# Side-chain swaps in a minibinder against a SecDF P1 head subdomain-containing protein

Target sequence: MKQVQTSNAELPKIYNPTNVEIRDNEDENKVIIESSQIEYVCLLDDINGMVLNMKLTADGTDKFADYTKNNIGSAVRFVINGKTVSNPYINVEITDGNINFTGDYTNEEYAAIFSEIKSK

Starting binder, 64 residues: GRTVYVEFKGEDLEDAEAWLFNGFVFLEYEGEIYFSPLEDFEENPEEFLSEIKDADEVRVWIED

Co-folded model of the target and the binder:
Amino acid sequence: MKQVQTSNAELPKIYNPTNVEIRDNEDENKVIIESSQIEYVCLLDDINGMVLNMKLTADGTDKFADYTKNNIGSAVRFVINGKTVSNPYINVEITDGNINFTGDYTNEEYAAIFSEIKSK
Amino acid sequence: GRTVYVEFKGEDLEDAEAWLFNGFVFLEYEGEIYFSPLEDFEENPEEFLSEIKDADEVRVWIED
Repeated sequence: MKQVQTSNAELPKIYNPTNVEIRDNEDENKVIIESSQIEYVCLLDDINGMVLNMKLTADGTDKFADYTKNNIGSAVRFVINGKTVSNPYINVEITDGNINFTGDYTNEEYAAIFSEIKSK
Repeated sequence: GRTVYVEFKGEDLEDAEAWLFNGFVFLEYEGEIYFSPLEDFEENPEEFLSEIKDADEVRVWIED
């Protein structure tokens, strides 16, 4: 018999996702950030409810900084389990690989989206 | 704060995680994520566990 213990001070977090990508908004088959360039996806509690947060690897961070610098005013697609969950606009260069995105979702819908992330 | 405990009676327990977050219980087990509103989980935890693949020997509970 084994027990696994965690505390609610830790955020729900999935490391090394296999089915999460950032794609081009106009060409939905063009992958900008592959799953291998994502360190983790987690849920955060924000003033306006839940948000999904993505942290890129060092390689992903460099690629996305270059992409966002050259594509200000365009949108990207955040894709989880093959579904576009958000189309945020790029307003500034993103240099730290830390990306929050929100949609018009309830907290239960965010939980369901998060539950579709796979790590193997 | 509250703590979620997950107990498995099987041998392959190293890939399980659990969270309480924003009114939901989350369980990651063997690469799959399960969730339930906390109120539903407290009212009927066995229904939550019945949805977990290979979960015959899994117990989840909350302590504060």

The target comes from Ruminococcus, and this sequence may be one domain of the full protein. The binder's first strand pairs with the target's N-terminal strand. Its second, third and fourth strands cover a surface formed by target L11, P12, I14, L43 to D45, M50 and the helix running from N107 through S115.

Every complex here is modeled, so structures and binding outcomes alike are predictions rather than measurements. Each mutant is compared with the template, the best design so far, and its swaps carry forward only if it becomes the new template. Swaps always refer to the binder, and target residues are labeled as such.

## The helix face and its margins

The first mutant is F24V+I33T. Binder F24 lies against target M50, N107, E108 and A111, and I33 against target I14, F114 and S115. Once this variant is adopted, the binder is predicted to bind far more loosely. No reliable pose emerges, so there are no new contacts to inspect. Both swaps remove nonpolar surface, a plausible cause, though their effects cannot be separated.

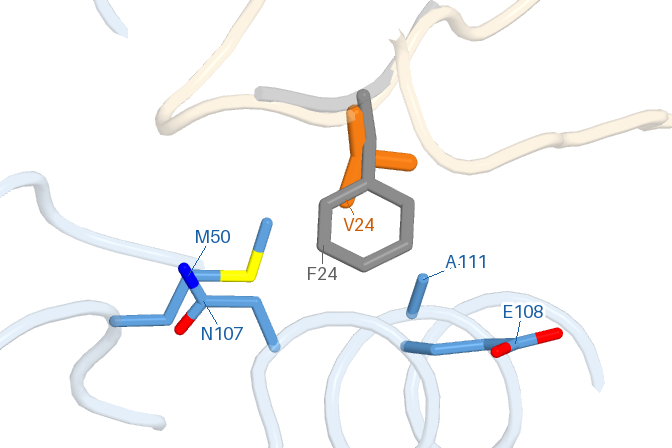
F24V beside target M50, N107, E108 and A111, with the old side chain gray, the new one orange and target residues blue. These views use one predicted model apiece and draw its polar contacts as dashes; the text goes by what most predictions agree on, which may be fewer bonds.

Next is L13E+P37K. Binder L13, in a loop, rests on target K2, while P37 in the fourth strand has no lasting partner. In a word, the prediction is better, and this mutant becomes the template. The E13 backbone hydrogen-bonds to target Q3 and Q5, K37 forms a salt bridge with target E108, and the first strand's pairing shifts. The charge pair may help, but neither swap is tested alone.

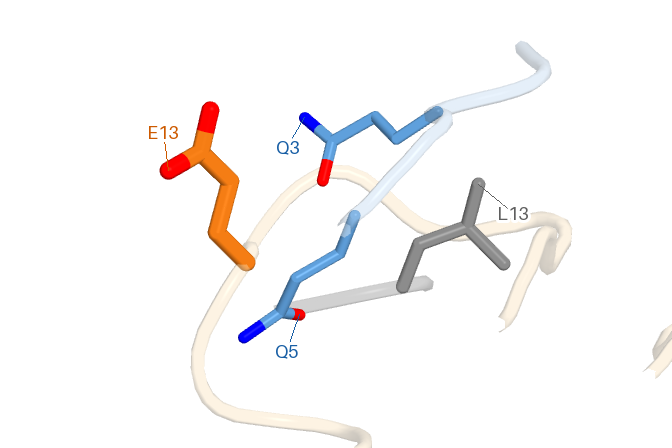
L13E near target Q3 and Q5, with the old binder laid onto the new pose.

In E11D+I33V, loop residue E11 starts with a backbone hydrogen bond to target Q3, and I33 touches target I14, F114 and S115. The model's output is improved binding, giving a new template. D11 only grazes target Q3, V33 keeps the isoleucine's partners, and binder G31 gains a backbone hydrogen bond with target S119. The smaller branched side chain may let that loop settle closer.

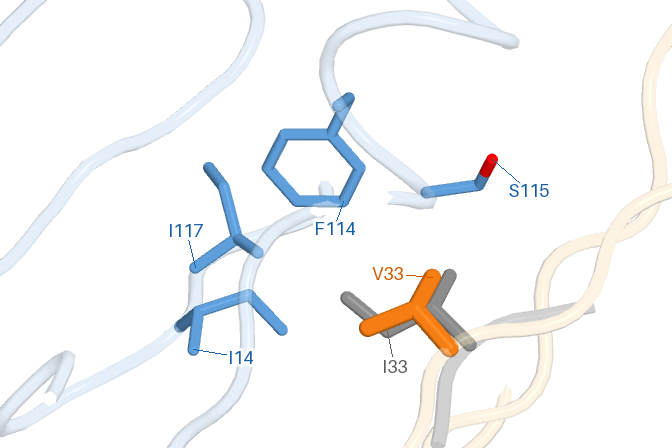
I33V among target I14, F114, S115 and I117.

K9T+V33E changes a loop lysine that skims target M1 and the valine beside target I14, F114 and S115. The predicted effect on affinity is strongly detrimental. The pose shifts, T9 has no steady partner, and E33 leaves target I14 while reaching target K118. Binder W19 and E28 also lose contacts. A carboxylate probably suits this largely nonpolar spot poorly, even with a lysine nearby.

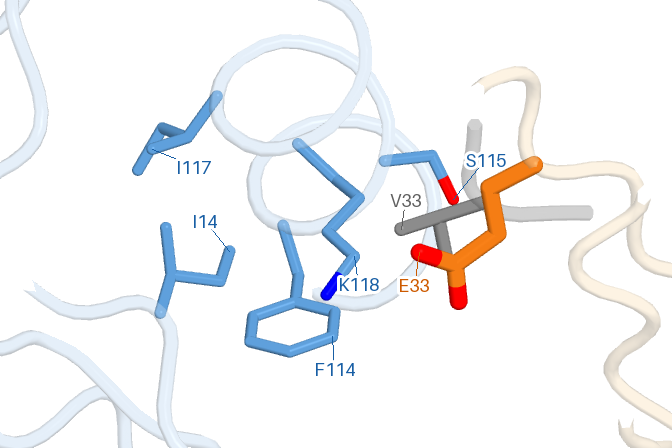
V33E with target I14, F114, S115, I117 and K118.

## The patch between target L11 and M50

V6T+F21V+E32D alters three strands. Binder V6 pairs with target Q5, E32 leans on target K118, and F21 spans target L11, P12, L43, L44, D45 and M50. When these swaps enter the template, predicted binding is greatly weakened. T6 pairs with target V4, D32 brushes target S119, and V21 reaches only target E10 and L11. Binder W19 loses its hydrogen bond to the target L11 backbone. Valine seems too short for the patch, though the other swaps may contribute.

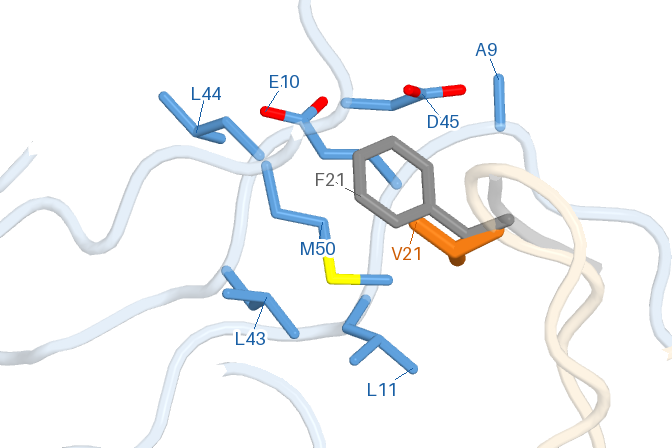
F21V with target E10, L11, L43, L44, D45 and M50.

K9R+F21L replaces the lysine near target M1 and the same wide-reaching phenylalanine. With this pair, modeled binding weakens sharply. R9 stays marginal, while L21 retains target L11, L43, D45 and M50 but misses P12 and L44. The W19 hydrogen bond disappears again, and a new salt bridge from binder E28 to target K118 does not compensate. Hydrophobicity alone appears insufficient here; a flat ring may be needed.

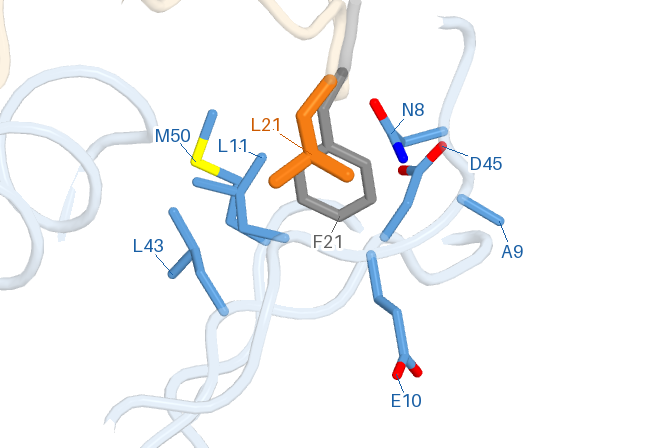
F21L with target E10, L11, L43, D45 and M50.

## Around the target's C-terminal end

In E28R+E30R+E51S, binder E28 touches target I14 and hydrogen-bonds to target S119, E30 grazes target K120, and helical E51 has no steady contact. With the variant adopted, the binder is predicted to bind more tightly, and it becomes the template. R28 stays on target I14 without the hydrogen bond, and neither R30 nor S51 finds a lasting partner. The swaps make the acidic binder less negative, but the contacts do not explain the gain.

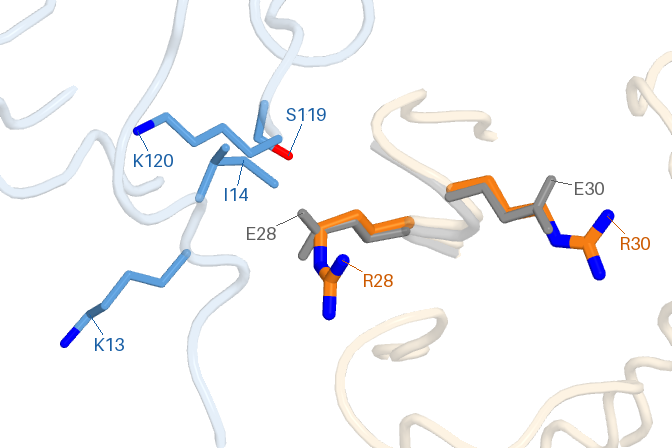
E28R and E30R near target K13, I14, S119 and K120.

R28Y+F35I swaps the arginine on target I14 and the ring lying over target A111, A112 and S115. Summed up in a word, the prediction is worse. Y28 adds target S119, while I35 loses target A112. Small helix residues leave a shallow surface that a phenyl ring may cover better than isoleucine, although the tyrosine could share the blame.

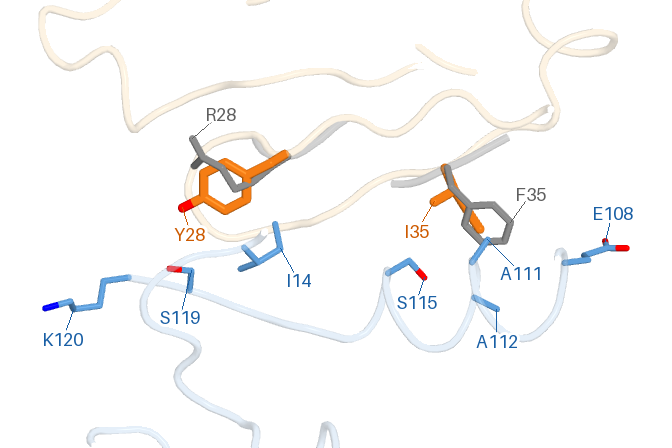
F35I and R28Y with target I14, A111, A112, S115 and S119.

## The paired strands and neighboring contacts

V4F+A16S changes binder V4, which pairs with and rests against target T6, and binder A16, in faint contact with target V4. The model returns severely impaired binding. The pose moves: F4 now pairs with target V4, S16 hydrogen-bonds to target K2, and binder W19 loses target E10. The bulky ring may push the strands out of register, at a cost the new bonds do not repay.

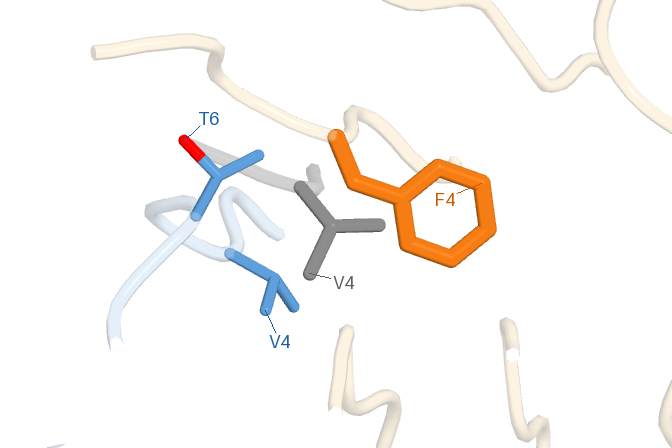
V4F with target V4 and T6.

In Y5N+N22V, binder Y5 lies on target Q5, and loop residue N22 hydrogen-bonds to target D45 and touches target M50. Essentially no effect on affinity is expected, so the template stays. N5 still meets target Q5, and V22 contacts both of the asparagine's partners without the hydrogen bond. Neither that bond nor the tyrosine ring seems essential, unless the swaps offset each other.

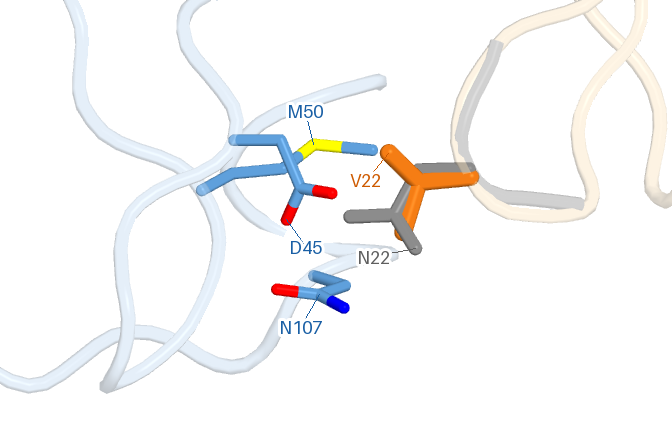
N22V beside target D45, M50 and N107.

E7Y+V33M replaces the glutamate against target M1 and the valine against target I14, F114 and S115. When it is introduced, predicted binding is much weakened. Both new residues keep those partners, but binder W19 loses target K13 and R28 loses target I14. Long, unbranched methionine may disturb its neighbors where valine and isoleucine fit, though the contacts give little explanation and Y7 may matter too.

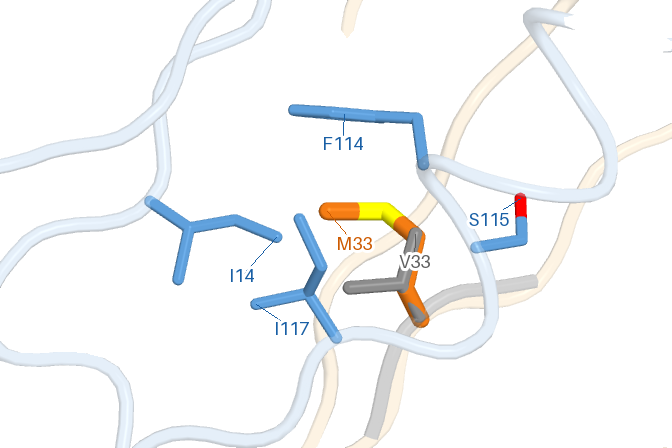
V33M among target I14, F114, S115 and I117.

F8E+G31E acts at opposite ends of the interface. Binder F8 pairs with target K2 and lies against it, and G31 makes a backbone hydrogen bond with target S119. With these swaps, computed binding weakens. Both glutamates make only glancing contacts and both backbone bonds vanish, although binder E32 gains a salt bridge with target K118. The ring may steady the strand's end, and glycine may permit a loop shape that glutamate resists.

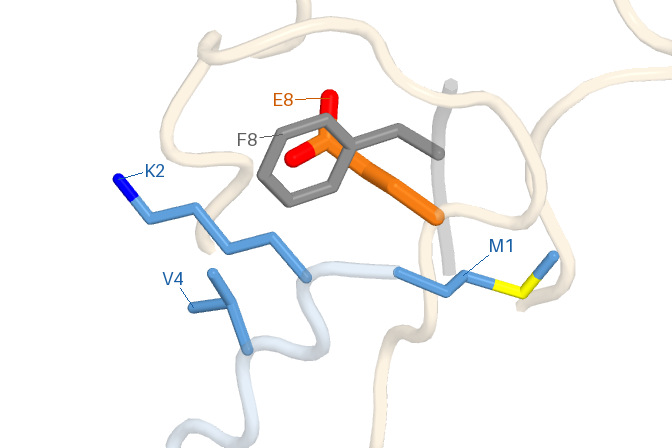
F8E near target M1, K2 and V4.

## Across the binder's sheet

In K9E+F21Y+K37R, binder K9 skims target M1, F21 covers the patch from target L11 to M50, and K37 pairs with target E108. With this variant, the binder is predicted to bind about as before, and the template is unchanged. Y21 keeps most of the patch and hydrogen-bonds to target D45 and the backbone of target L44 and D45. E9 meets target K2, while R37 loses the salt bridge. Tyrosine appears tolerated, and gains and losses may cancel.

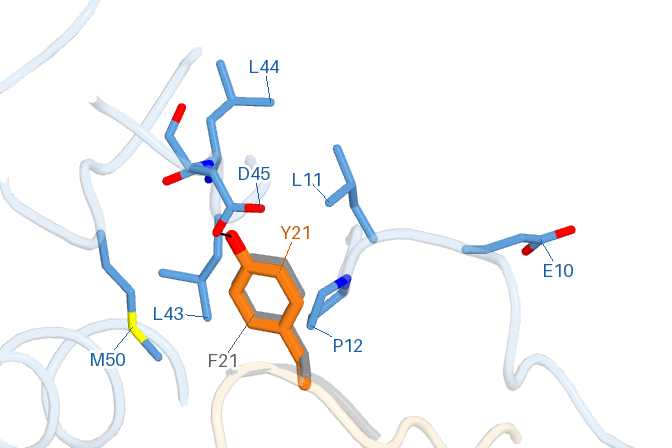
F21Y with target L11, P12, L43, L44, D45 and M50.

E7D+F21Y+V33S changes the glutamate on target M1, the ring over the same patch and the valine by target I14, F114 and S115. In short, the prediction is far worse. D7 touches target M1 and Q3, and Y21 again hydrogen-bonds to target D45, but S33 retains only target S115. Since tyrosine was tolerated in the previous mutant, the lost nonpolar contact at position 33 is the likeliest cause, with D7 not excluded.

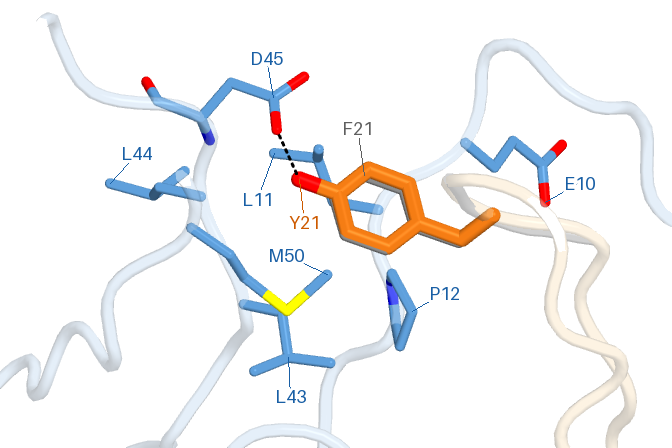
F21Y with target L11, P12, L43, D45 and M50.

F8I+F21S replaces two rings, one at target K2 and one spanning target L11 to M50. The model's output is heavily impaired binding. The complex has no dependable arrangement, so any explanation rests on chemistry. Serine is presumably too small and polar for the patch, and isoleucine may also loosen the strand's end.

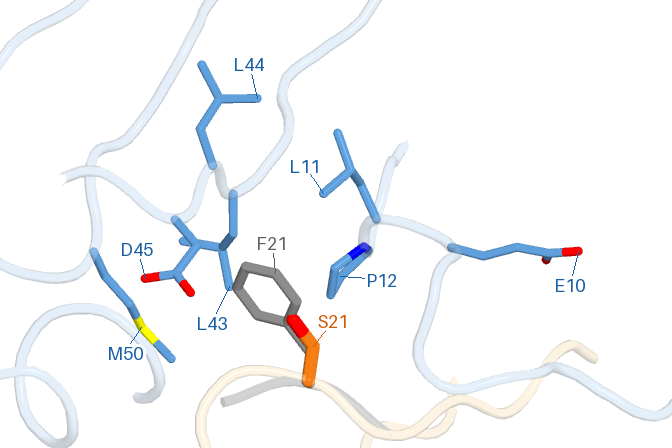
F21S, laid onto the template's pose, with target L11, P12, L43, L44, D45 and M50.

K9E+V33K changes the lysine near target M1 and the valine touching target I14, F114 and S115. The expected effect on affinity is highly detrimental. E9 makes little contact. K33 hydrogen-bonds to the target I117 backbone but leaves target F114, and binder W19 loses packing with target E10, L11 and K13. K9E also appeared in a neutral mutant, which points toward the long, charged K33 as the problem.

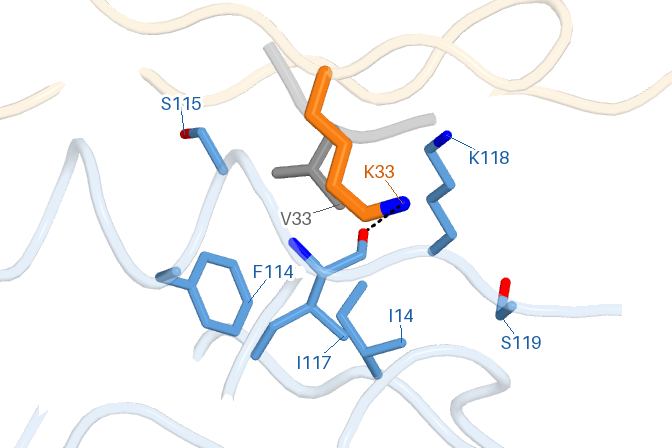
V33K with target I14, F114, S115, I117 and K118.

In V4I+L20I, binder V4 pairs with target T6, and L20 rests on target N8. When both enter the template, predicted binding is essentially unchanged, and they are not kept. I4 only brushes target Q5, T6 and N8, and I20 grazes target N8. Such lighter contact at no evident cost suggests some tolerance for similar aliphatic side chains along this edge.

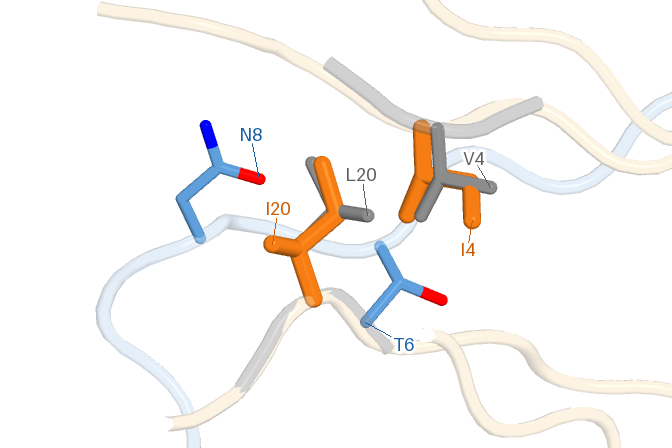
V4I and L20I near target T6 and N8.

F8M+F21A swaps the phenylalanine paired with target K2 and the one covering target L11, P12, L43 to D45 and M50. With these swaps, predicted binding weakens greatly. M8 loses the backbone pairing and merely skims target M1 to Q3, while A21 touches only target P12. The vacated patch probably accounts for much of the loss, in line with the other nonaromatic replacements at 21.

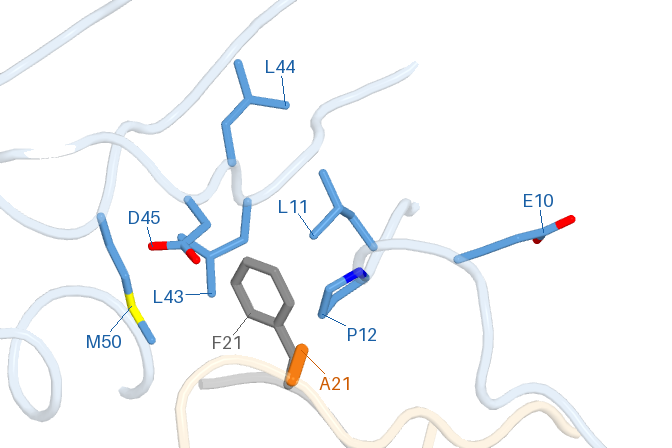
F21A with target L11, P12, L43, L44, D45 and M50.

## What the target wants

The best design carries E11D+L13E+E28R+E30R+I33V+P37K+E51S. It is predicted to bind far better than the start, with a confidently modeled interface.

Final binder: GRTVYVEFKGDDEEDAEAWLFNGFVFLRYRGEVYFSKLEDFEENPEEFLSSIKDADEVRVWIED

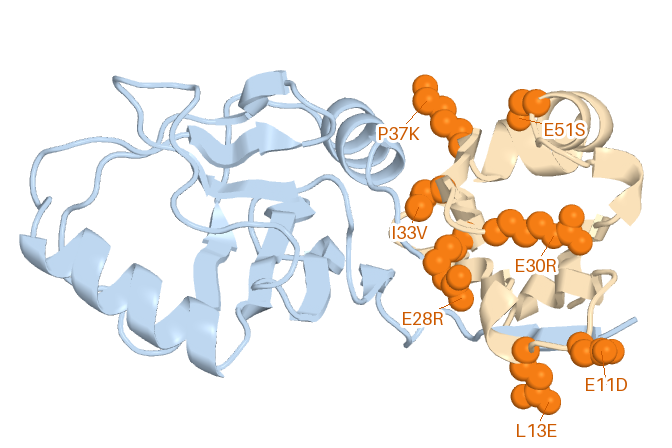
The final complex, with the target pale blue, the binder pale orange and side chains that differ from the start as orange spheres.

The predictions favor an aromatic ring at binder position 21, phenylalanine or possibly tyrosine, spanning target L11, P12, L43 to D45 and M50. At 33 they favor a compact, branched hydrophobe, valine or isoleucine, against target I14 and F114. Every mutant with a nonaromatic residue at 21, or a polar, charged or methionine side chain at 33, is predicted to be far worse. Because swaps always come in groups, these preferences are inferred from repeated patterns.

Around those positions, the best model keeps binder F24, F26 and F35 over the target helix, W19 along target E10 to K13, and K37 opposite target E108. Binder V4, V6 and F8 pair with the target's N-terminal strand, and G31 bonds to target S119. Positions 5, 20 and 22 appear more forgiving. The predictions argue against adding bulk at 4, removing the rings at 8, 24 or 35, and giving up close nonpolar fit for an extra hydrogen bond or salt bridge.